Designing a minibinder against Lishizhenia peroxiredoxin

The target was peroxiredoxin from Lishizhenia: MKIGEKLPNLKLKTHQETFIYTLSLIGESNLLFVVQGKEEGVEKLLLENFDALVNENIEVYIINQTSPQENLELQRSKGWPFTFISDTKKELLRALGAKKSLLNTKPATIFLLGMDGSLQKSWKNEEFDITELLAV

The starting minibinder was: WTPEARRAHSAERFKESLRQNGKTPHDPTDEELDAFMAQSARDAQRRVEISRLRYDAYKRGEVYYGQ

Co-folded model of the target and the binder:
């Protein structure tokens, strides 16, 4: 996705075996998609700033290609507040433009979508600076 | 993002929701759009509530299992 492009409507599967349409998320919140990387640095930083994320109306989704059952076990093991997306067919990853080189990275690849579903910013092969996110 | 832009966007979401349910899309009436936007807001509030419950449990060293 290029800056300003809008995310298409996609049917996503969560770690809880439920389906979410991206169309239902758009218009209500800013969306931060974290392509799960080799380490948990981004997730820990987001946890440290959870109240600020809520105050800025930012919903966080962790994207990987693992099964819903594996993601549920991971979420319960970590206790994180974030919803995991089991993007096993890469429908969301392809729509974001997260090619193979942007998967399982250190630091993790991150996409920020605005309330209208348009790409506002991405962090690819760069350190996530949360102040850039919270200043929006 | 003006109220007019948000309302126009919500009208497009309404029509797409009809398509996803196998229905012929139509422009919503003001009443239909108001109801659709209100439900969308309630759904978003529920997502925030669940996220906060999970976070509160995390801070206590616990796991919130959802609804």

All structures and binding changes here came from computational predictions of each variant's interface, not from measurements.

1. A41H/R54M/Y55I changed the binder's second helix. Ala41 had grazed target Glu28, Arg54 had hydrogen-bonded to target Gln16 and Thr83, and Tyr55 had rested on target Phe50 and Pro81. Predicted binding showed a large loss relative to the starting design, which remained the incumbent. Met54 and Ile55 still made nonpolar contacts, but the arginine's hydrogen bonds were gone. Losing those bonds or the aromatic ring may have been responsible.

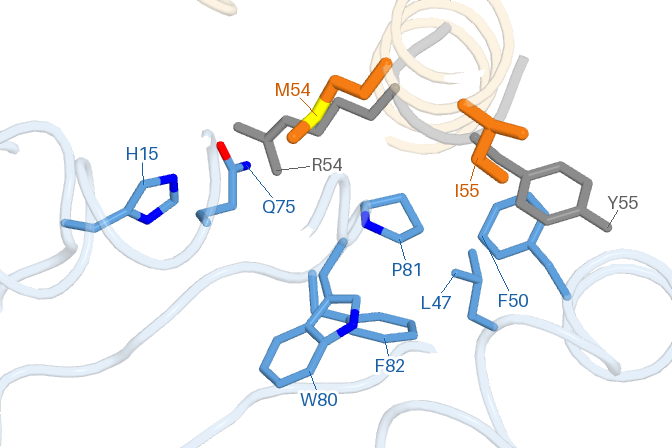
R54M/Y55I, with old side chains in gray, new ones in orange, and target residues including Phe50, Gln75 and Pro81 in blue. Dashes in these pictures mark polar contacts in a single prediction; only those that persist from model to model count as bonds in the text.

2. S51A replaced a second-helix serine that had only brushed target Phe50 and Pro81. Against the incumbent, the predicted advantage went to the variant, and the swap was carried forward. Ala51 settled against Phe50, probably because a methyl group suited this nonpolar surface better than a hydroxyl.

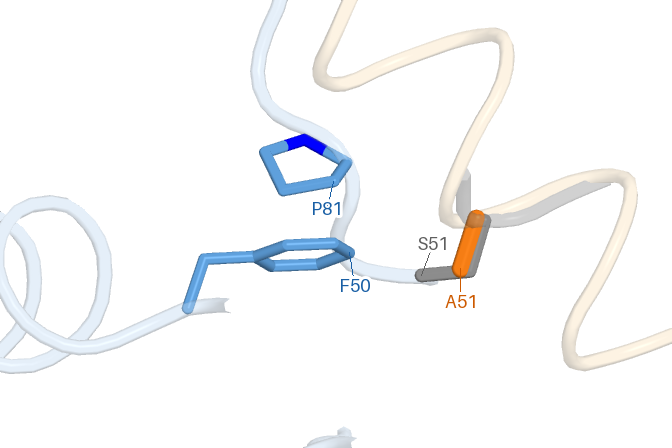
S51A beside target Phe50 and Pro81.

3. Q67N shortened the binder's last residue, which had lain against target Gln16. For predicted binding, the swap was harmful. Asn67 formed a hydrogen bond to Gln16, which apparently did not make up for the longer side chain's packing.

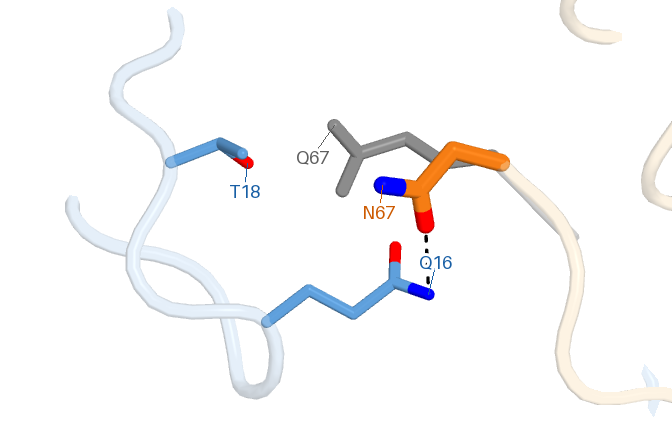
Q67N with target Gln16 and Thr18.

4. R47H replaced a second-helix arginine that had touched target Leu25 and formed a salt bridge with target Glu59. The computed result was a large loss in binding relative to the incumbent. His47 made only a hydrogen bond to Glu59, and binder Arg13 and Ala51 lost contacts too. Histidine, shorter and mostly neutral, probably lacked the necessary reach and charge.

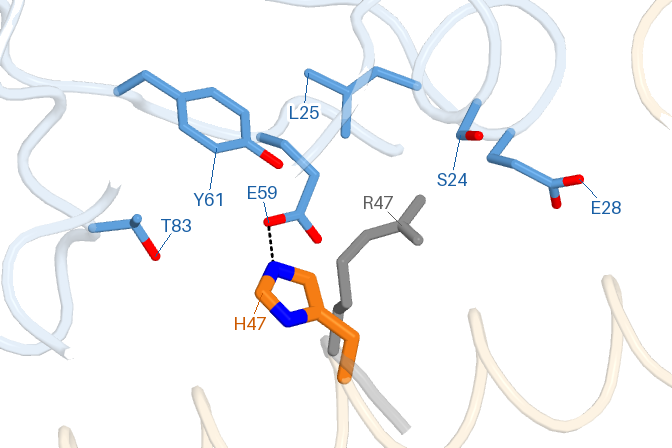
R47H near target Leu25, Glu28 and Glu59.

5. R52E reversed the charge of a second-helix residue that had paired with target Asp51. In modelled binding, variant and incumbent tied, so Arg52 stayed. Glu52 leaned on target Phe50, while binder Tyr55 gained a hydrogen bond to the backbone of target Leu47. This salt bridge therefore seemed replaceable.

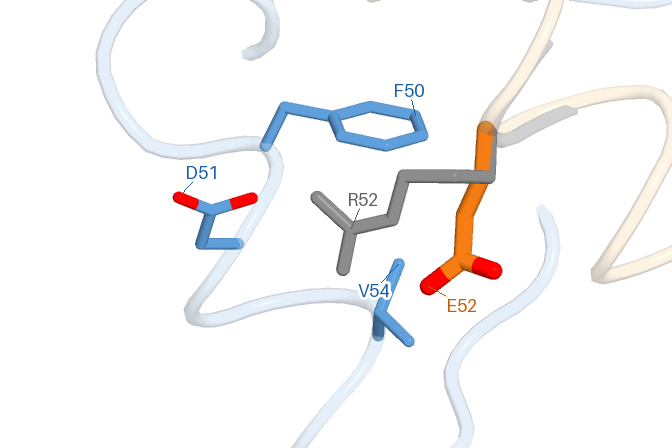
R52E with target Phe50, Asp51 and Val54.

6. H9Y/Q20Y/R47E altered both binder helices. In the first, His9 had hydrogen-bonded to the backbone of target Ile26 and Gln20 had touched target Tyr21; in the second, Arg47 had paired with target Glu59. For predicted binding, the combination was very harmful. The binder could not be placed reliably, leaving no contacts to interpret. Repulsion between Glu47 and Glu59 was one plausible cause.

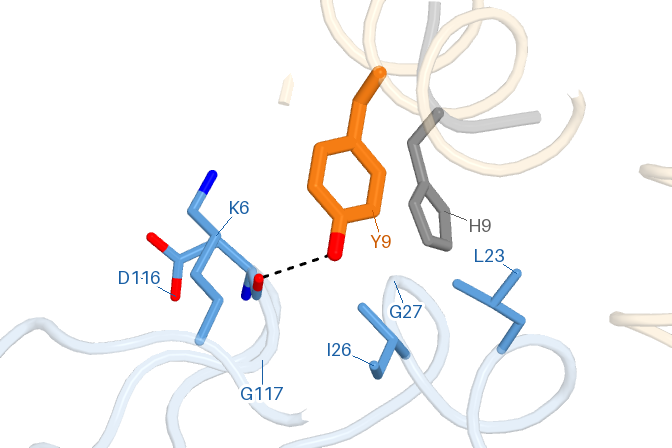
H9Y near target Leu23, Ile26 and Gly27.

7. R13L/R54T/Y58Q replaced three large helical side chains. Binder Arg13 had bonded to target Glu28 and the backbone of target Leu23 and Ser24. Binder Arg54 had reached target Gln16 and Thr83, and binder Tyr58 had covered target Leu47, Gly79 and Trp80. Predicted binding came out level with the incumbent, which was kept. Leu13 still touched Leu23 and Ser24, Thr54 met target Pro81, and Gln58 retained Gly79. Neither arginine's polar bonds appeared essential.

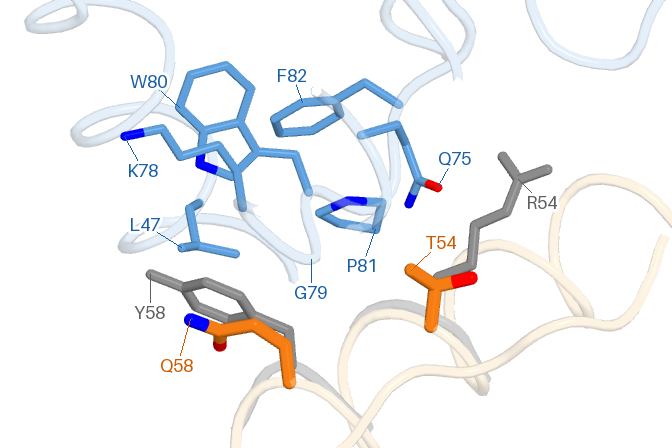
R54T/Y58Q with target Leu47, Gly79, Trp80 and Pro81.

8. A41K/R52N/R54H changed the second helix, where Ala41 had skimmed target Glu28, Arg52 had paired with target Asp51, and Arg54 had bonded to target Gln16 and Thr83. The computed comparison was a tie, and the incumbent stayed. Lys41 and Asn52 made little contact, while His54 hydrogen-bonded to target Gln75 and rested on target Pro81, perhaps offsetting the lost bonds.

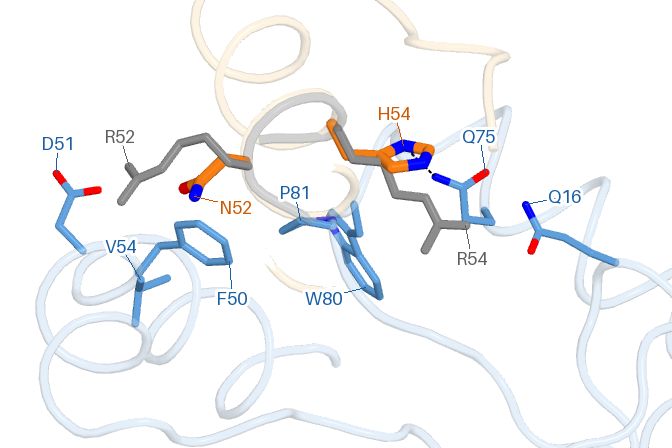
R52N/R54H near target Asp51, Gln75 and Pro81.

9. Y58T/Y65H/Q67H altered the second helix and the tail beyond it. Tyr58 had covered target Leu47, Gly79 and Trp80, while Tyr65 and Gln67 had met target Arg76 and Gln16, respectively. The swaps were severely harmful to predicted binding. Thr58 reached only Gly79, neither histidine held a stable contact, and binder Val63 left Arg76. Since variant 7 had tolerated losing the ring at position 58, a loosened tail seemed the likelier cause.

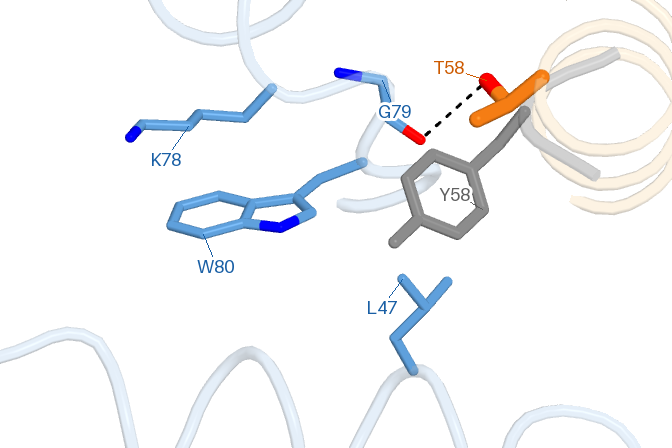
Y58T beside target Leu47, Gly79 and Trp80.

10. A44S added a hydroxyl to a second-helix residue lying against target Glu28. The predicted result for binding was parity with the incumbent, so alanine remained. Ser44 made the same contact, and its hydroxyl apparently added nothing useful.

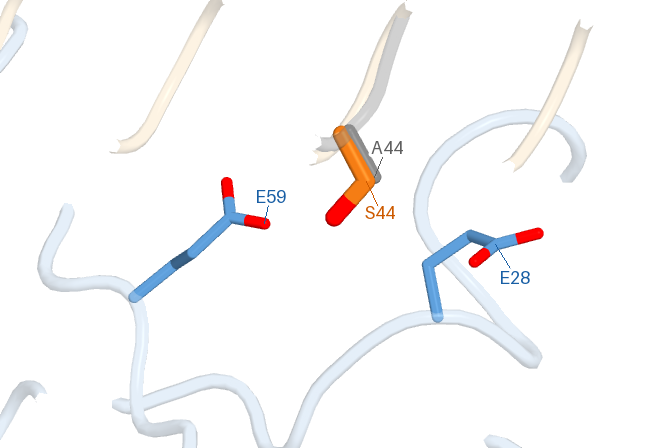
A44S with target Glu28 and Glu59.

11. A41T enlarged a second-helix alanine that had scarcely reached target Glu28. Neither variant nor incumbent had a modelled advantage, and the swap was dropped. Thr41 made equally little contact, suggesting a position at the edge of the interface.

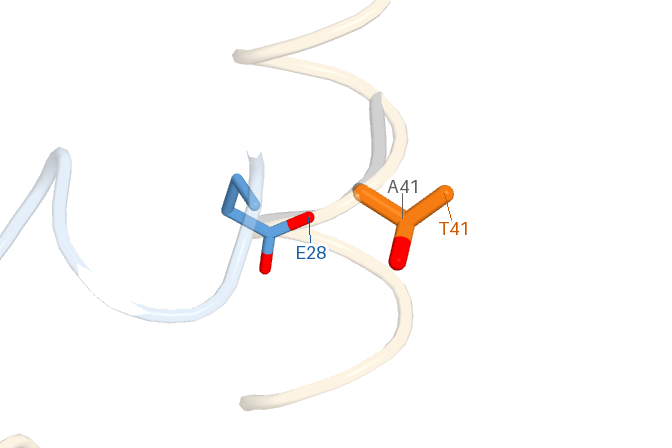
A41T beside target Glu28.

12. S40L/R54H/Y55L also lay in the second helix. Ser40 had hydrogen-bonded to target Glu28, Arg54 had bonded to target Gln16 and Thr83, and Tyr55 had rested on target Phe50 and Pro81. For computed binding, the set was harmful. Leu40 lost the hydrogen bond, His54 turned to target Gln75, and Leu55 touched target Leu47 and Phe50 but left Pro81. His54 had been tolerated in variant 8, so suspicion fell on the other two swaps.

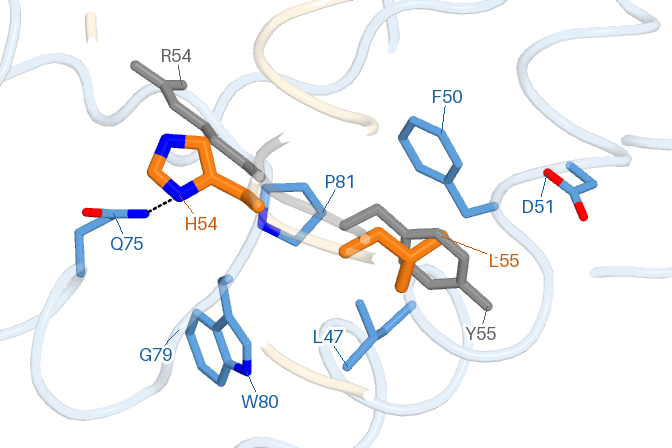
R54H/Y55L near target Leu47, Phe50, Gln75 and Pro81.

13. R13W/K23L/Y58R spanned both helices and the loop between them. Arg13 had bonded to target Leu23, Ser24 and Glu28, Lys23 had lacked a lasting contact, and Tyr58 had covered target Leu47, Gly79 and Trp80. Predicted binding showed a gain over the incumbent, and all three swaps were kept. Trp13 spread across target Tyr21, Leu23 and Ser24, and binder Gln20 gained a hydrogen bond to Tyr21. Arg58 kept Leu47 and Gly79 and bonded to the backbone of target Lys78, while the binder's own Leu23 stayed unengaged. The broad indole or the new bonds could have helped, but no swap was tested alone.

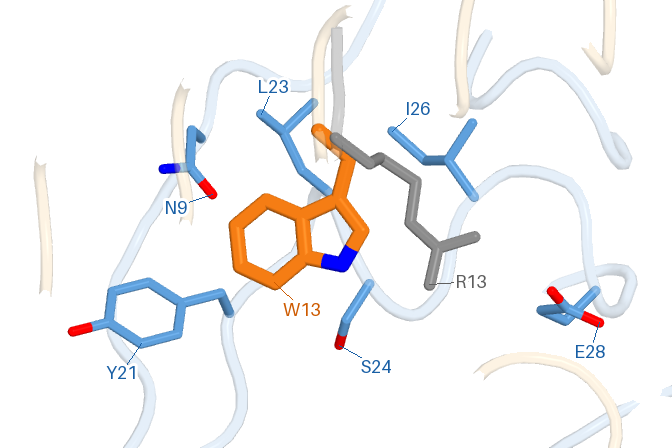
R13W with target Tyr21, Leu23, Ser24 and Glu28.

14. W1M replaced the binder's first residue, which had touched target Gly27, Met115 and Asp116. The predicted advantage lay with the variant, which became the incumbent. Met1 touched only Asp116, so the contacts did not explain the gain.

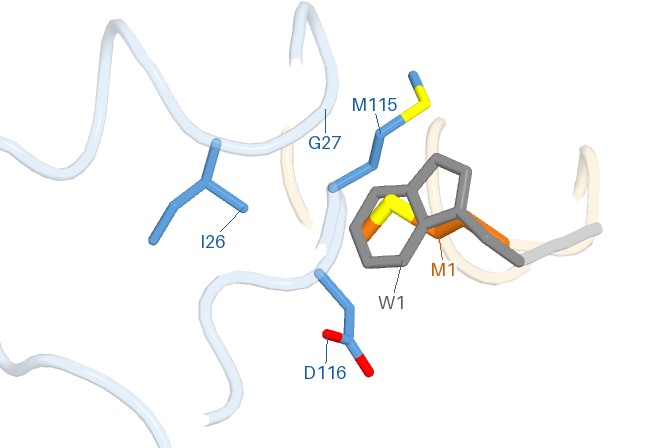
W1M near target Gly27, Met115 and Asp116.

15. Q20R changed the first-helix glutamine that had both lain against and hydrogen-bonded to target Tyr21. For modelled binding, the swap was inconsequential and was not kept. Arg20 preserved the packing without the hydrogen bond, suggesting that this bond mattered little.

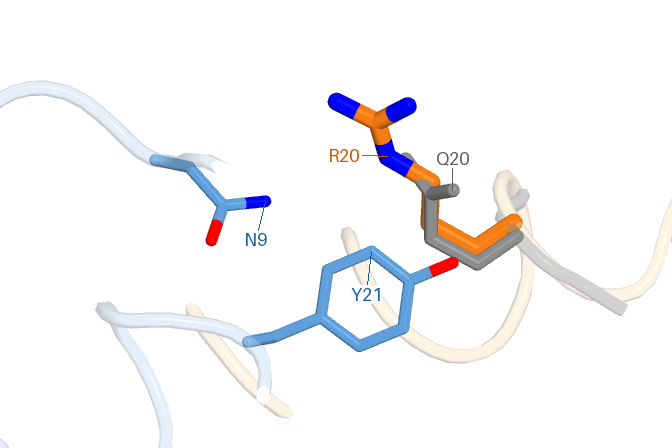
Q20R with target Asn9 and Tyr21.

16. W13Y/S40A/Q67N altered both helices and the tail. Trp13 had covered target Tyr21, Leu23 and Ser24, Ser40 had by now only grazed target Glu28, and Gln67 had touched target Gln16. Predicted binding fell far below the incumbent's. Tyr13 no longer reached Tyr21, Ala40 remained peripheral, and Asn67 again traded packing for a hydrogen bond. Q67N had been unfavorable alone, and the smaller ring at position 13 may have deepened the loss.

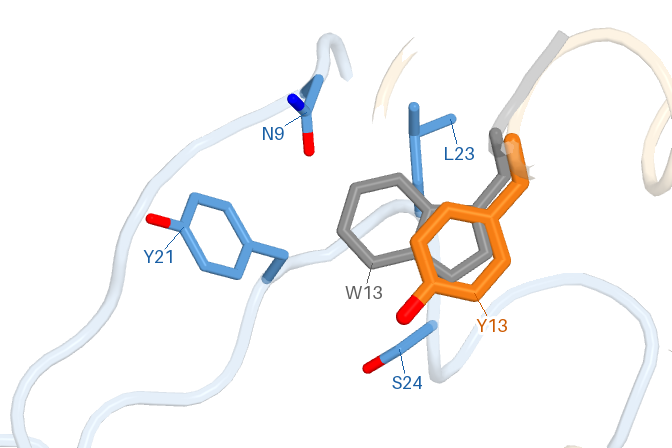
W13Y beside target Tyr21, Leu23 and Ser24.

17. M1I/R6L/G66N changed both ends of the binder. Met1 had touched target Asp116, first-helix Arg6 had bonded to target Glu28 and the backbone of target Gly27, and Gly66 had bonded through its own backbone to target Gln16. The computed advantage went to the incumbent. Ile1 added contact with target Met115, but Leu6 merely rested on Gly27 and Asn66 hardly reached Gln16. Binder His9 and Gln67 also lost contacts. The missing polar bonds plausibly outweighed the added packing.

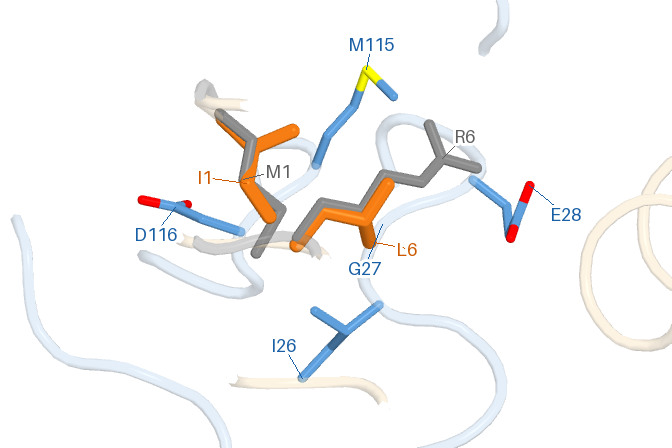
M1I/R6L with target Gly27, Glu28, Met115 and Asp116.

18. H9W enlarged the first-helix histidine that had nestled against target Leu23 and Ile26 and hydrogen-bonded to their backbones. For predicted binding, the swap was very harmful. Trp9 touched target Lys6 and Ile26 but made neither bond, suggesting that the site suited a compact polar ring.

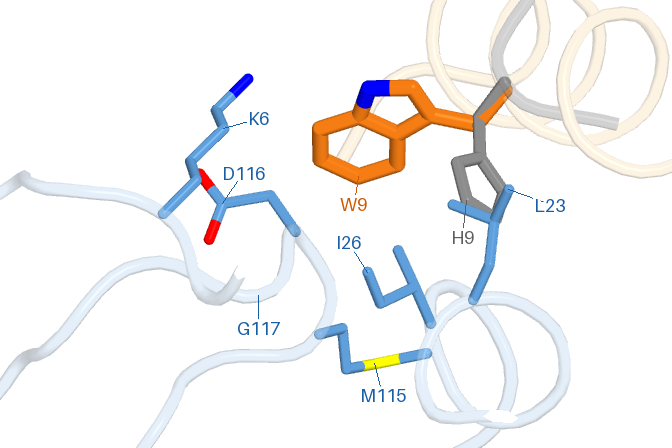
H9W near target Lys6, Leu23 and Ile26.

The best design carried W1M/R13W/K23L/S51A/Y58R and was predicted to bind far better than the start, with a confidently modelled interface: MTPEARRAHSAEWFKESLRQNGLTPHDPTDEELDAFMAQSARDAQRRVEIARLRYDARKRGEVYYGQ

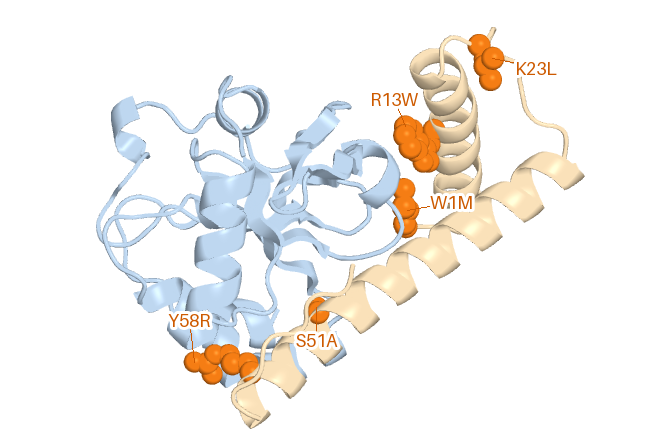
The final complex, with the target in pale blue, the binder in pale orange, and side chains that differ from the start as orange spheres.

Overall, the predictions favored two polar anchors on the binder: a compact His9 bonding to the backbone of target Leu23 and Ile26, and a long, positive Arg47 pairing with target Glu59. Against the nonpolar patch around target Phe50 and Pro81, they favored a small Ala51 and probably an aromatic Tyr55. At the binder's ends, they preferred methionine to tryptophan at position 1 and glutamine to asparagine at position 67.

Combined swaps gave less certain support to a broad Trp13 over target Tyr21, Arg58 reaching the target backbone, Arg6 beside target Glu28, and a tail with Tyr65 and Gly66 against target Arg76 and Gln16. Binder positions 20, 41, 44, 52 and 54 tolerated some change. The changes to avoid, by these predictions, were adding bulk at position 9, removing the positive charge at 47, shortening residue 67, and probably removing the ring at 55 or loosening the tail.